# Reading a minibinder's interface with an Mrr domain protein

The surface this binder covers has two neighbouring parts: the exposed edge of a β-sheet and a helical face rich in aromatic and other nonpolar side chains. It belongs to a restriction endonuclease type IV Mrr domain-containing protein from Micrococcales. The binder, an 85-residue minibinder, lays its second strand along the sheet and its first and third helices across the helical face.

Target sequence: MTAPTRTIVVEPARSRFPDDSIESGMLRALGAQLRQELTPASITVDEQTRFEVEGAARDGSVFVQLVGNTGEFKSAHRNRVTANLFKLAWVKQALFPEARLALCITPTVAKAFVPNGWTTVATRDLGVEVLLYDVDSQTLSTLHDGDTSASPGTTPAHRP

Starting binder: MSDDIERTEDEDGRITFTVPYRDLSPKLVELFRGYLLEEAGEDAAEKFDSFSDREKDLIMAISFFKESRDEEVDFEEVFEEARSQ

Computed backbone of the complex, before any changes:
């Protein structure tokens, strides 16, 4: 009995985000930081299952998803984070085991990542890098510097 | 090692890979089972246990793509879709 195989077709997709959207900014910042050209992609598995990823390197080495919600944090944002984490992990484990996985979020969405919370543990266990995108400065930072439990009452310093 | 993996690229930028089927990690399956237990209850989680590894793979994929679009997931329908494939 031979080992079964899958046929995976990865093709460029048109971005559905305007150039000035938060999500387009996230993708550009990720591409610069990862030194990869990241574009939306459509993935078809065995000519049957088709889905899209919001950013992919052409060689299948990087997959990213973007959660660009702003304003008040809502439970729907946590659900979106959860679904995207599993989507990325599934892509890596089932299709591209050598891929890097990244999830890019806003400060609003970062509230889904509480210390020892399910989302935080799952992110670590599934090997997904989580990057915080500052909409105003258009810069990325790593969420996992262990500072999500900052002391109550501490005001973030304003930069000059 | 990677001798069974083929990669071709056509003029339209389409890249085709042929890769071996891979079992999902026990950790990912365990996390999904926990999620299913919370969202749909013990009977659904036990039914999930009865599926083959390939069926579990498909159940998870269908569920994740629906959830990422904020669609309600009817796990009974997902189970039936996975079984029919």

All structures and outcomes here are computed predictions that no experiment has tested. Each variant is built from the running best, initially the starting binder, and compared with it.

## The third helix

What happens when the binder's Asp57 changes to His?

Prediction: Binding is essentially unchanged, and Asp stays. Asp57 forms a salt bridge with target Arg6 and a hydrogen bond with target Trp90, whereas His only grazes them. Those bonds may be worth little overall, perhaps because a carboxylate must shed water to form them.

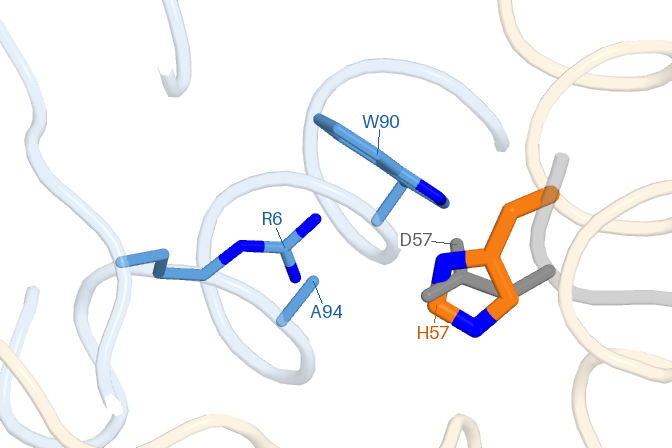
Binder Asp57 to His near target Arg6, Trp90 and Ala94, with the old side chain gray, the new one orange and target residues blue. The close-ups each come from a single predicted structure, whose polar contacts are dashed; the text follows the consensus of the predictions, so the two can differ.

What about Asp57 to Ser?

Prediction: This variant is expected to be a stronger binder and becomes the running best. Ser gives up the salt bridge but hydrogen-bonds to target Trp90 through both backbone and side chain. Although binder Asp70 also loses its salt bridge with target Arg80, a small, neutral polar group seems to suit the spot.

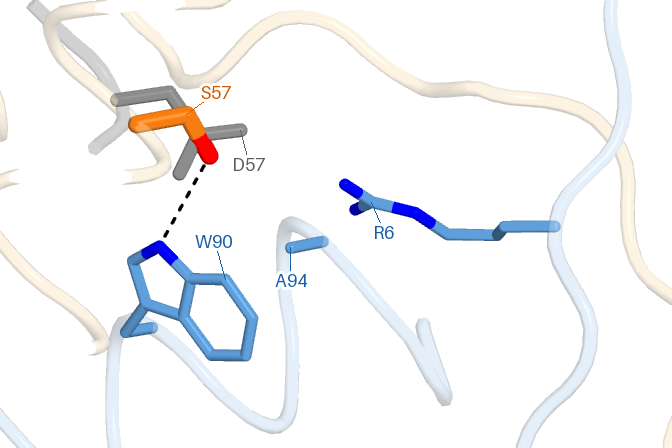
Binder Asp57 to Ser, with target Arg6, Trp90 and Ala94.

How does the neighbouring replacement, Leu58 to Ile, fare?

Prediction: It gives a predicted loss, so Leu remains. Leu just brushes target Thr49, and Ile makes no lasting contact, while binder Arg69 gains a salt bridge with target Glu52. These contacts explain little. Ile branches close to the backbone and may sit less comfortably in the helix.

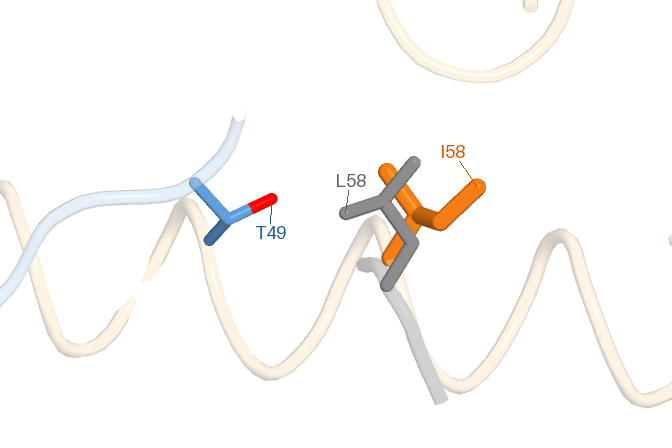
Binder Leu58 to Ile, beside target Thr49.

## The end of the pairing strand

What follows from Val19 to Gln, in the binder's second strand?

Prediction: The result is a predicted gain, and Gln19 joins the running best. Both residues pair with the backbone of target Arg6 and lie against target Ile8. Gln gives up some contact with Arg6 but reaches the backbone of target Leu95 with a new hydrogen bond, the likely source of the gain.

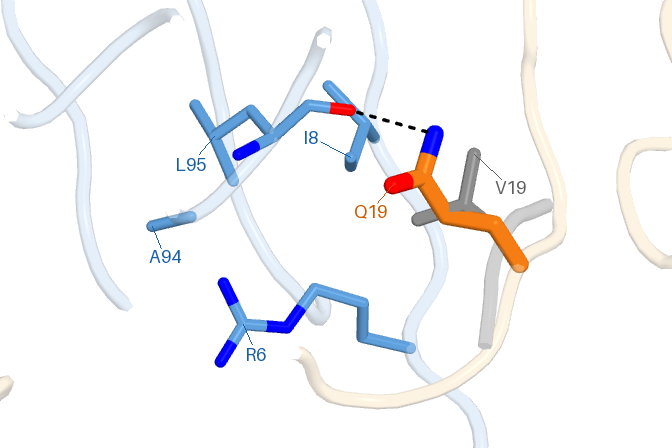
Binder Val19 to Gln, among target Arg6, Ile8, Ala94 and Leu95.

In the loop just beyond, what does Tyr21 to Trp do?

Prediction: A weaker binder is expected, and Tyr stays. Tyr makes a backbone hydrogen bond with target Pro4, rests against Pro4, Thr5 and Arg6, and hydrogen-bonds to target Asp46. Trp keeps only the Arg6 contact. Its larger ring system, which lacks a hydroxyl, may pull this end of the pairing out of place.

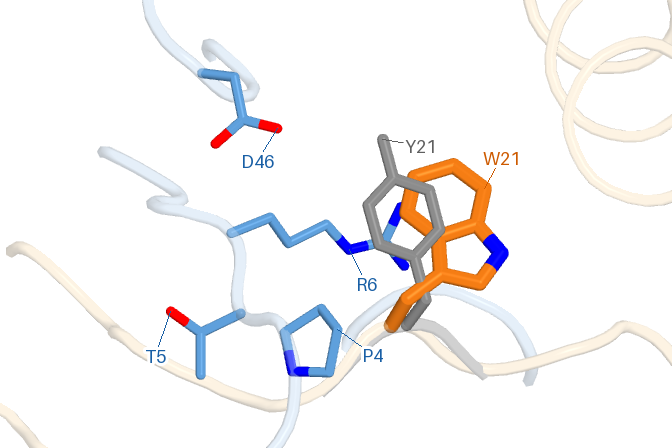
Binder Tyr21 to Trp, with target Pro4, Thr5, Arg6 and Asp46.

Back on the strand, what is the effect of Gln19 to Tyr?

Prediction: The predicted loss is large, so Gln is retained. The variant cannot be placed reliably on the target, leaving no new contacts to interpret. A rigid ring may be too bulky for a space near target Ile8 and Leu95 that accepts Val or Gln.

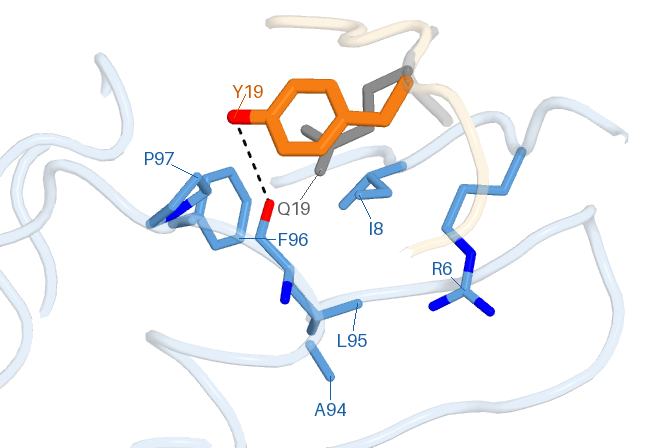
Binder Gln19 to Tyr, with target Arg6, Ile8 and Ala94 through Pro97.

## The first helix, its loop and the adjoining strand

How does the binder respond to Phe32 to Met in its first helix?

Prediction: There is no clear predicted change, and the running best stands. Phe lies against target Phe86, which Met hardly reaches. Binder Met60, Ala61 and Phe65 pick up contacts elsewhere, possibly making up the difference.

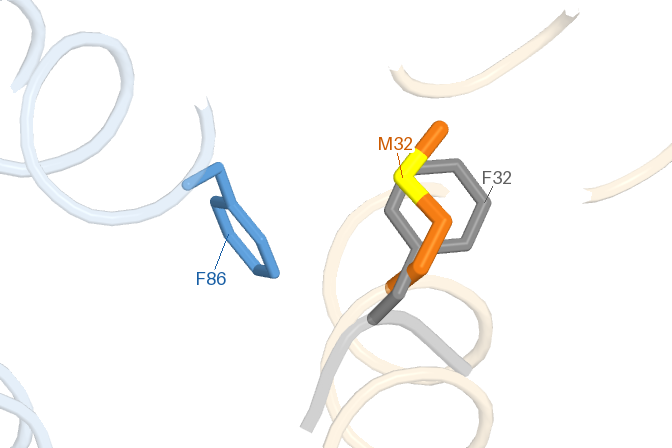
Binder Phe32 to Met, next to target Phe86.

What comes of Ser25 to Asn, in the loop leading into that helix?

Prediction: This is expected to be a much weaker binder, and Ser stays. Ser hydrogen-bonds to target Gln93 through backbone and side chain, while Asn merely leans against it. Asn is polar too, but its extra length probably spoils the bonding geometry.

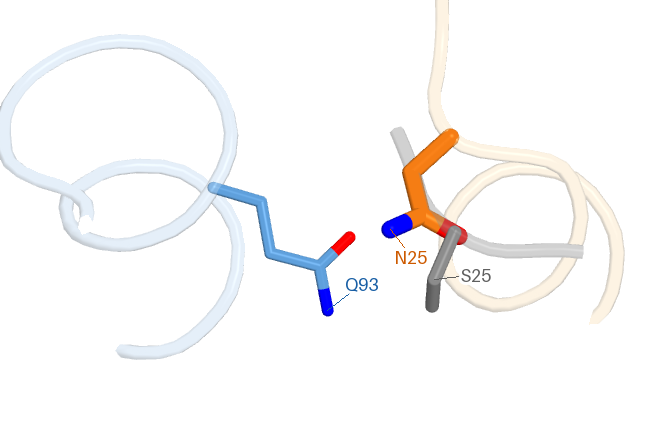
Binder Ser25 to Asn, facing target Gln93.

On the pairing strand, how does Ile15 to Lys turn out?

Prediction: A loss is predicted, so Ile remains. Either residue pairs with the backbone of target Val10 and touches target Arg58. With Lys, however, binder Glu9 loses its salt bridge to Arg58. The added positive charge may repel the arginine or compete for the glutamate.

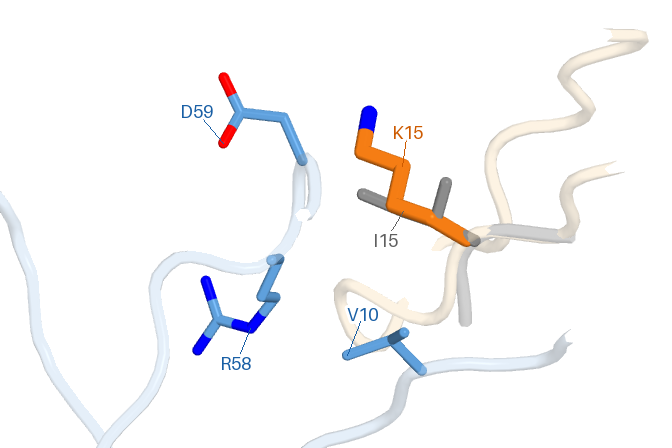
Binder Ile15 to Lys, with target Val10, Arg58 and Asp59.

What happens with Leu28 to Asn in the first helix?

Prediction: A large predicted loss leaves Leu in place. Leu nestles among target Phe86, Ala89, Gln93 and Leu126, and the Asn variant has no dependable binding position. A polar amide is probably a poor fit for this mostly hydrophobic pocket.

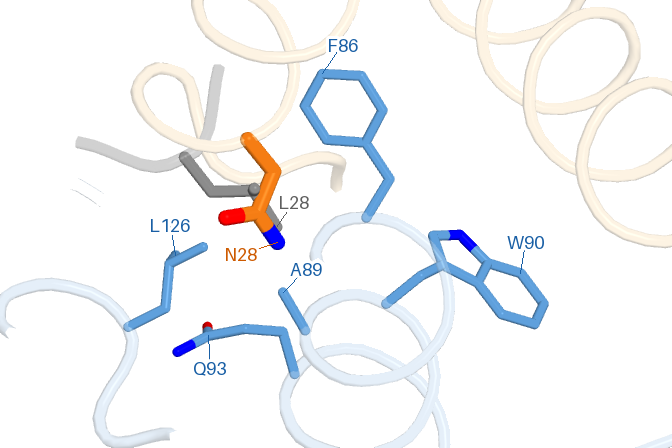
Binder Leu28 to Asn, among target Phe86, Ala89, Trp90, Gln93 and Leu126.

How do Arg14 to Met on the strand and Arg22 to Leu in the loop fare together?

Prediction: The pair is expected to bind far more weakly, and neither is kept. Met14 still touches target Val9 and Glu11 but cannot form Arg14's salt bridge with Glu11. Leu22, like Arg22, lies against target Ala94 and Pro97. The lost salt bridge may matter, but the blame cannot be assigned to either replacement.

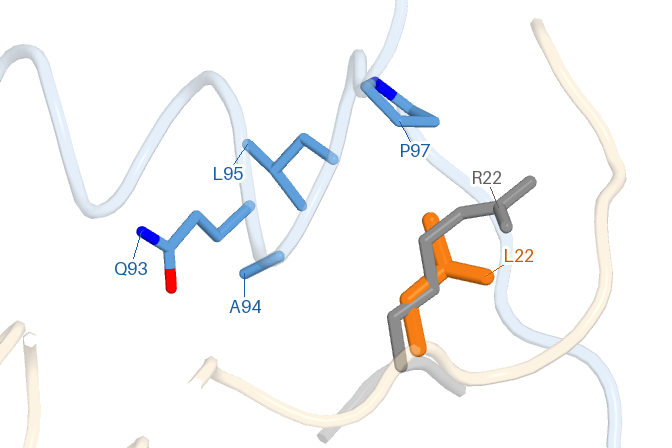
Binder Arg22 to Leu, with target Gln93, Ala94, Leu95 and Pro97.

What does Arg22 to Glu do alone?

Prediction: The predicted loss is again large, and Arg stays. Arg lies along target Ala94 and Pro97, while no convincing complex emerges with Glu. The end of the target helix exposes backbone carbonyls, which plausibly favor a positive side chain over a negative one.

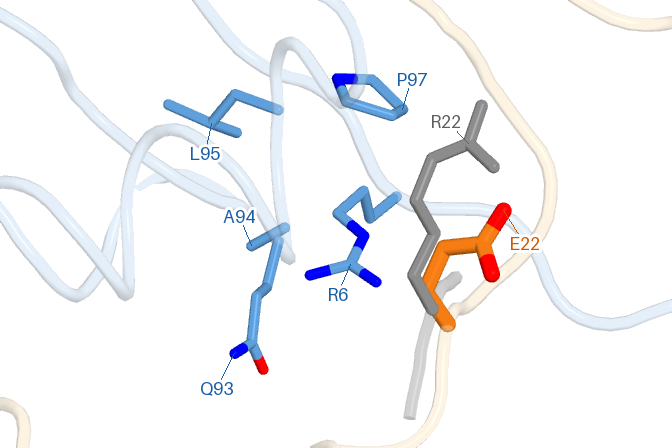
Binder Arg22 to Glu, near target Arg6, Gln93, Ala94, Leu95 and Pro97.

Returning to the first helix, what about Lys27 to Ala?

Prediction: A much weaker binder is expected, so Lys is retained. Ala cannot replace Lys27's salt bridge with target Asp125, and binder Leu28 and Leu31 both lose touch with target Leu126. The charge pair may hold this part of the helix against the hydrophobic surface.

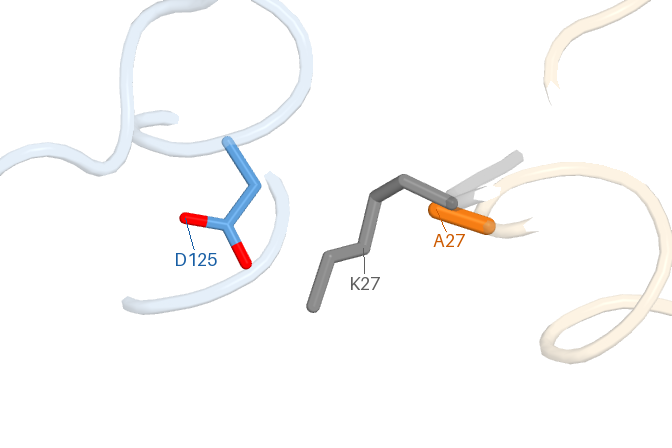
Binder Lys27 to Ala, opposite target Asp125.

## The middle of the pairing strand

What is the outcome of Phe17 to Tyr?

Prediction: It brings a predicted gain and enters the running best. Tyr preserves the backbone pairing with target Ile8 and the ring's contacts with target Val10 and Phe96, and adds close contact with Ile8. No bond from the hydroxyl to the target appears, so a snugger fit is the likelier explanation.

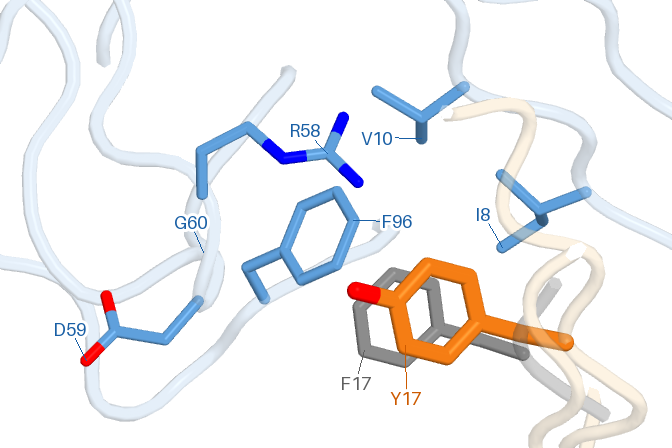
Binder Phe17 to Tyr, with target Ile8, Val10, Arg58, Asp59, Gly60 and Phe96.

## The helical face

How do Phe64 to Ile and Arg69 to Glu, both in the third helix, perform together?

Prediction: Binding is expected to stay about level, and the running best is unchanged. Phe64 touches target Ala83 and Phe86, whereas Ile64 meets Phe86, Lys87 and Trp90. Neither Arg nor Glu at 69 engages the target consistently. Both replacements could be neutral, or their effects could cancel.

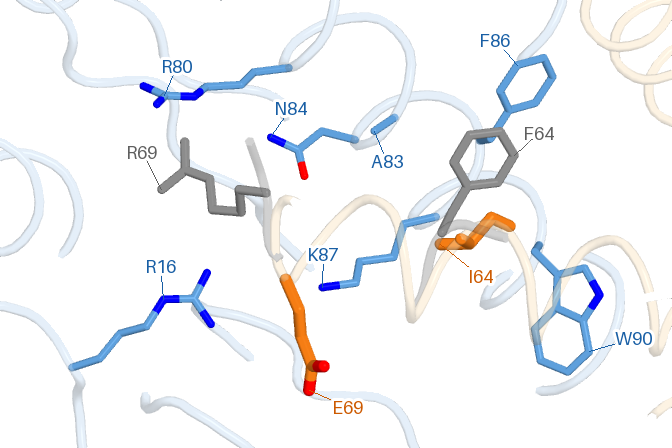
Binder Phe64 to Ile and Arg69 to Glu, with target residues including Arg80, Ala83, Phe86, Lys87 and Trp90.

What about Phe64 to Tyr by itself?

Prediction: This gives a large predicted loss and is dropped. Tyr trades target Ala83 for Lys87 and Trp90 just as Ile does, so those contacts do not explain the result. Binder Leu28 also loses contact with target Phe86, suggesting that the added hydroxyl may disturb the surrounding fit.

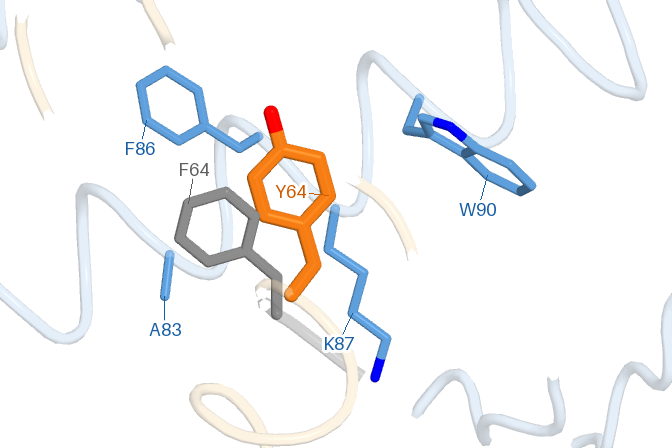
Binder Phe64 to Tyr, among target Ala83, Phe86, Lys87 and Trp90.

What happens when Phe32 to Trp accompanies Phe64 to Ile?

Prediction: The variant is expected to be a stronger binder, and both replacements enter the running best. Trp32 keeps the contact with target Phe86, Ile64 exchanges target Ala83 for Lys87 while still touching Phe86, and binder Gln85 gains a hydrogen bond to target Gln48. A larger and a smaller side chain may complement each other around Phe86, but neither is tested alone.

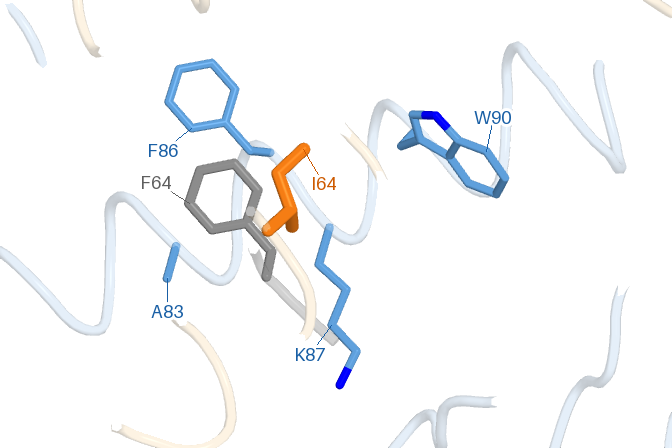
Binder Phe64 to Ile, with target Ala83, Phe86, Lys87 and Trp90.

What does Ile62 to Gln change in the third helix?

Prediction: It makes little predicted difference, so Ile stays. Ile has no persistent contact with the target, and Gln only skims target Thr49, consistent with a position on the fringe of the interface.

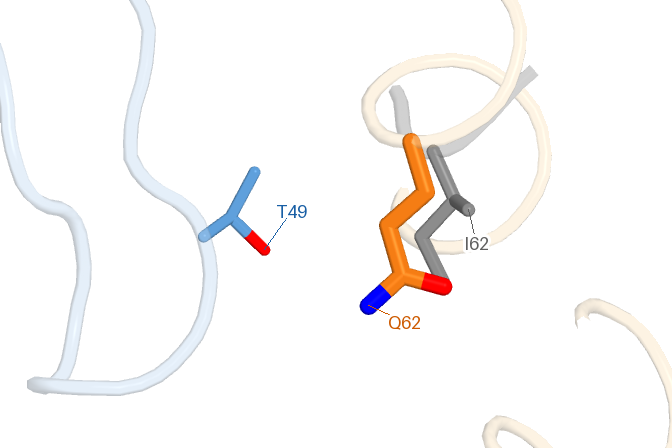
Binder Ile62 to Gln, near target Thr49.

## What the target asks of a binder

The best design overall carries Phe17 to Tyr, Val19 to Gln, Phe32 to Trp, Asp57 to Ser and Phe64 to Ile. It is expected to be a much stronger binder than the starting design, and its interface is modelled with confidence.

Final binder: MSDDIERTEDEDGRITYTQPYRDLSPKLVELWRGYLLEEAGEDAAEKFDSFSDREKSLIMAISIFKESRDEEVDFEEVFEEARSQ

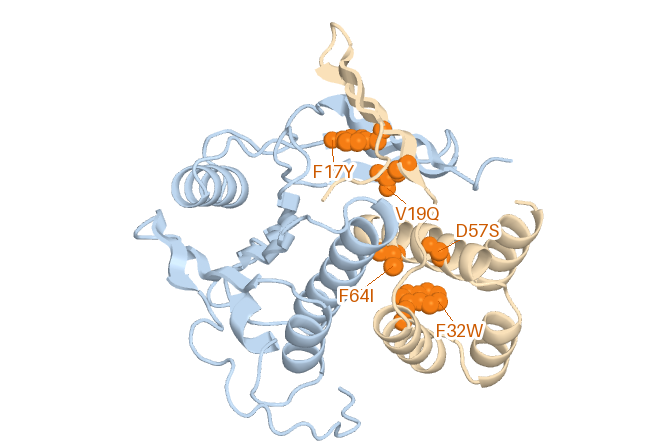
The final complex, with the target pale blue, the binder pale orange and side chains that differ from the start as orange spheres.

Along the sheet edge, the predictions favor backbone pairing from binder positions 15, 17, 19 and 21 to target Val10, Ile8, Arg6 and Pro4. The preferred side chains are nonpolar Ile at 15, Tyr at 17 and 21, and a slender Gln at 19 that reaches the backbone of target Leu95.

On the helical face, they favor hydrophobic cover for target Phe86, with binder Leu28 in its pocket and Trp32 and Ile64 taken as a pair. Small serines at binder positions 25 and 57 suit hydrogen bonding to target Gln93 and Trp90. Around the rim, they favor keeping binder Lys27 opposite target Asp125, Arg22 by the end of the target helix and, less certainly, Arg14 opposite target Glu11.

The predictions argue against extra bulk in the binder (Tyr19, Trp21, Asn25 or Tyr64), a polar amide at 28, Ile at 58, a positive charge at 15, a negative charge at 22 and removal of the lysine at 27.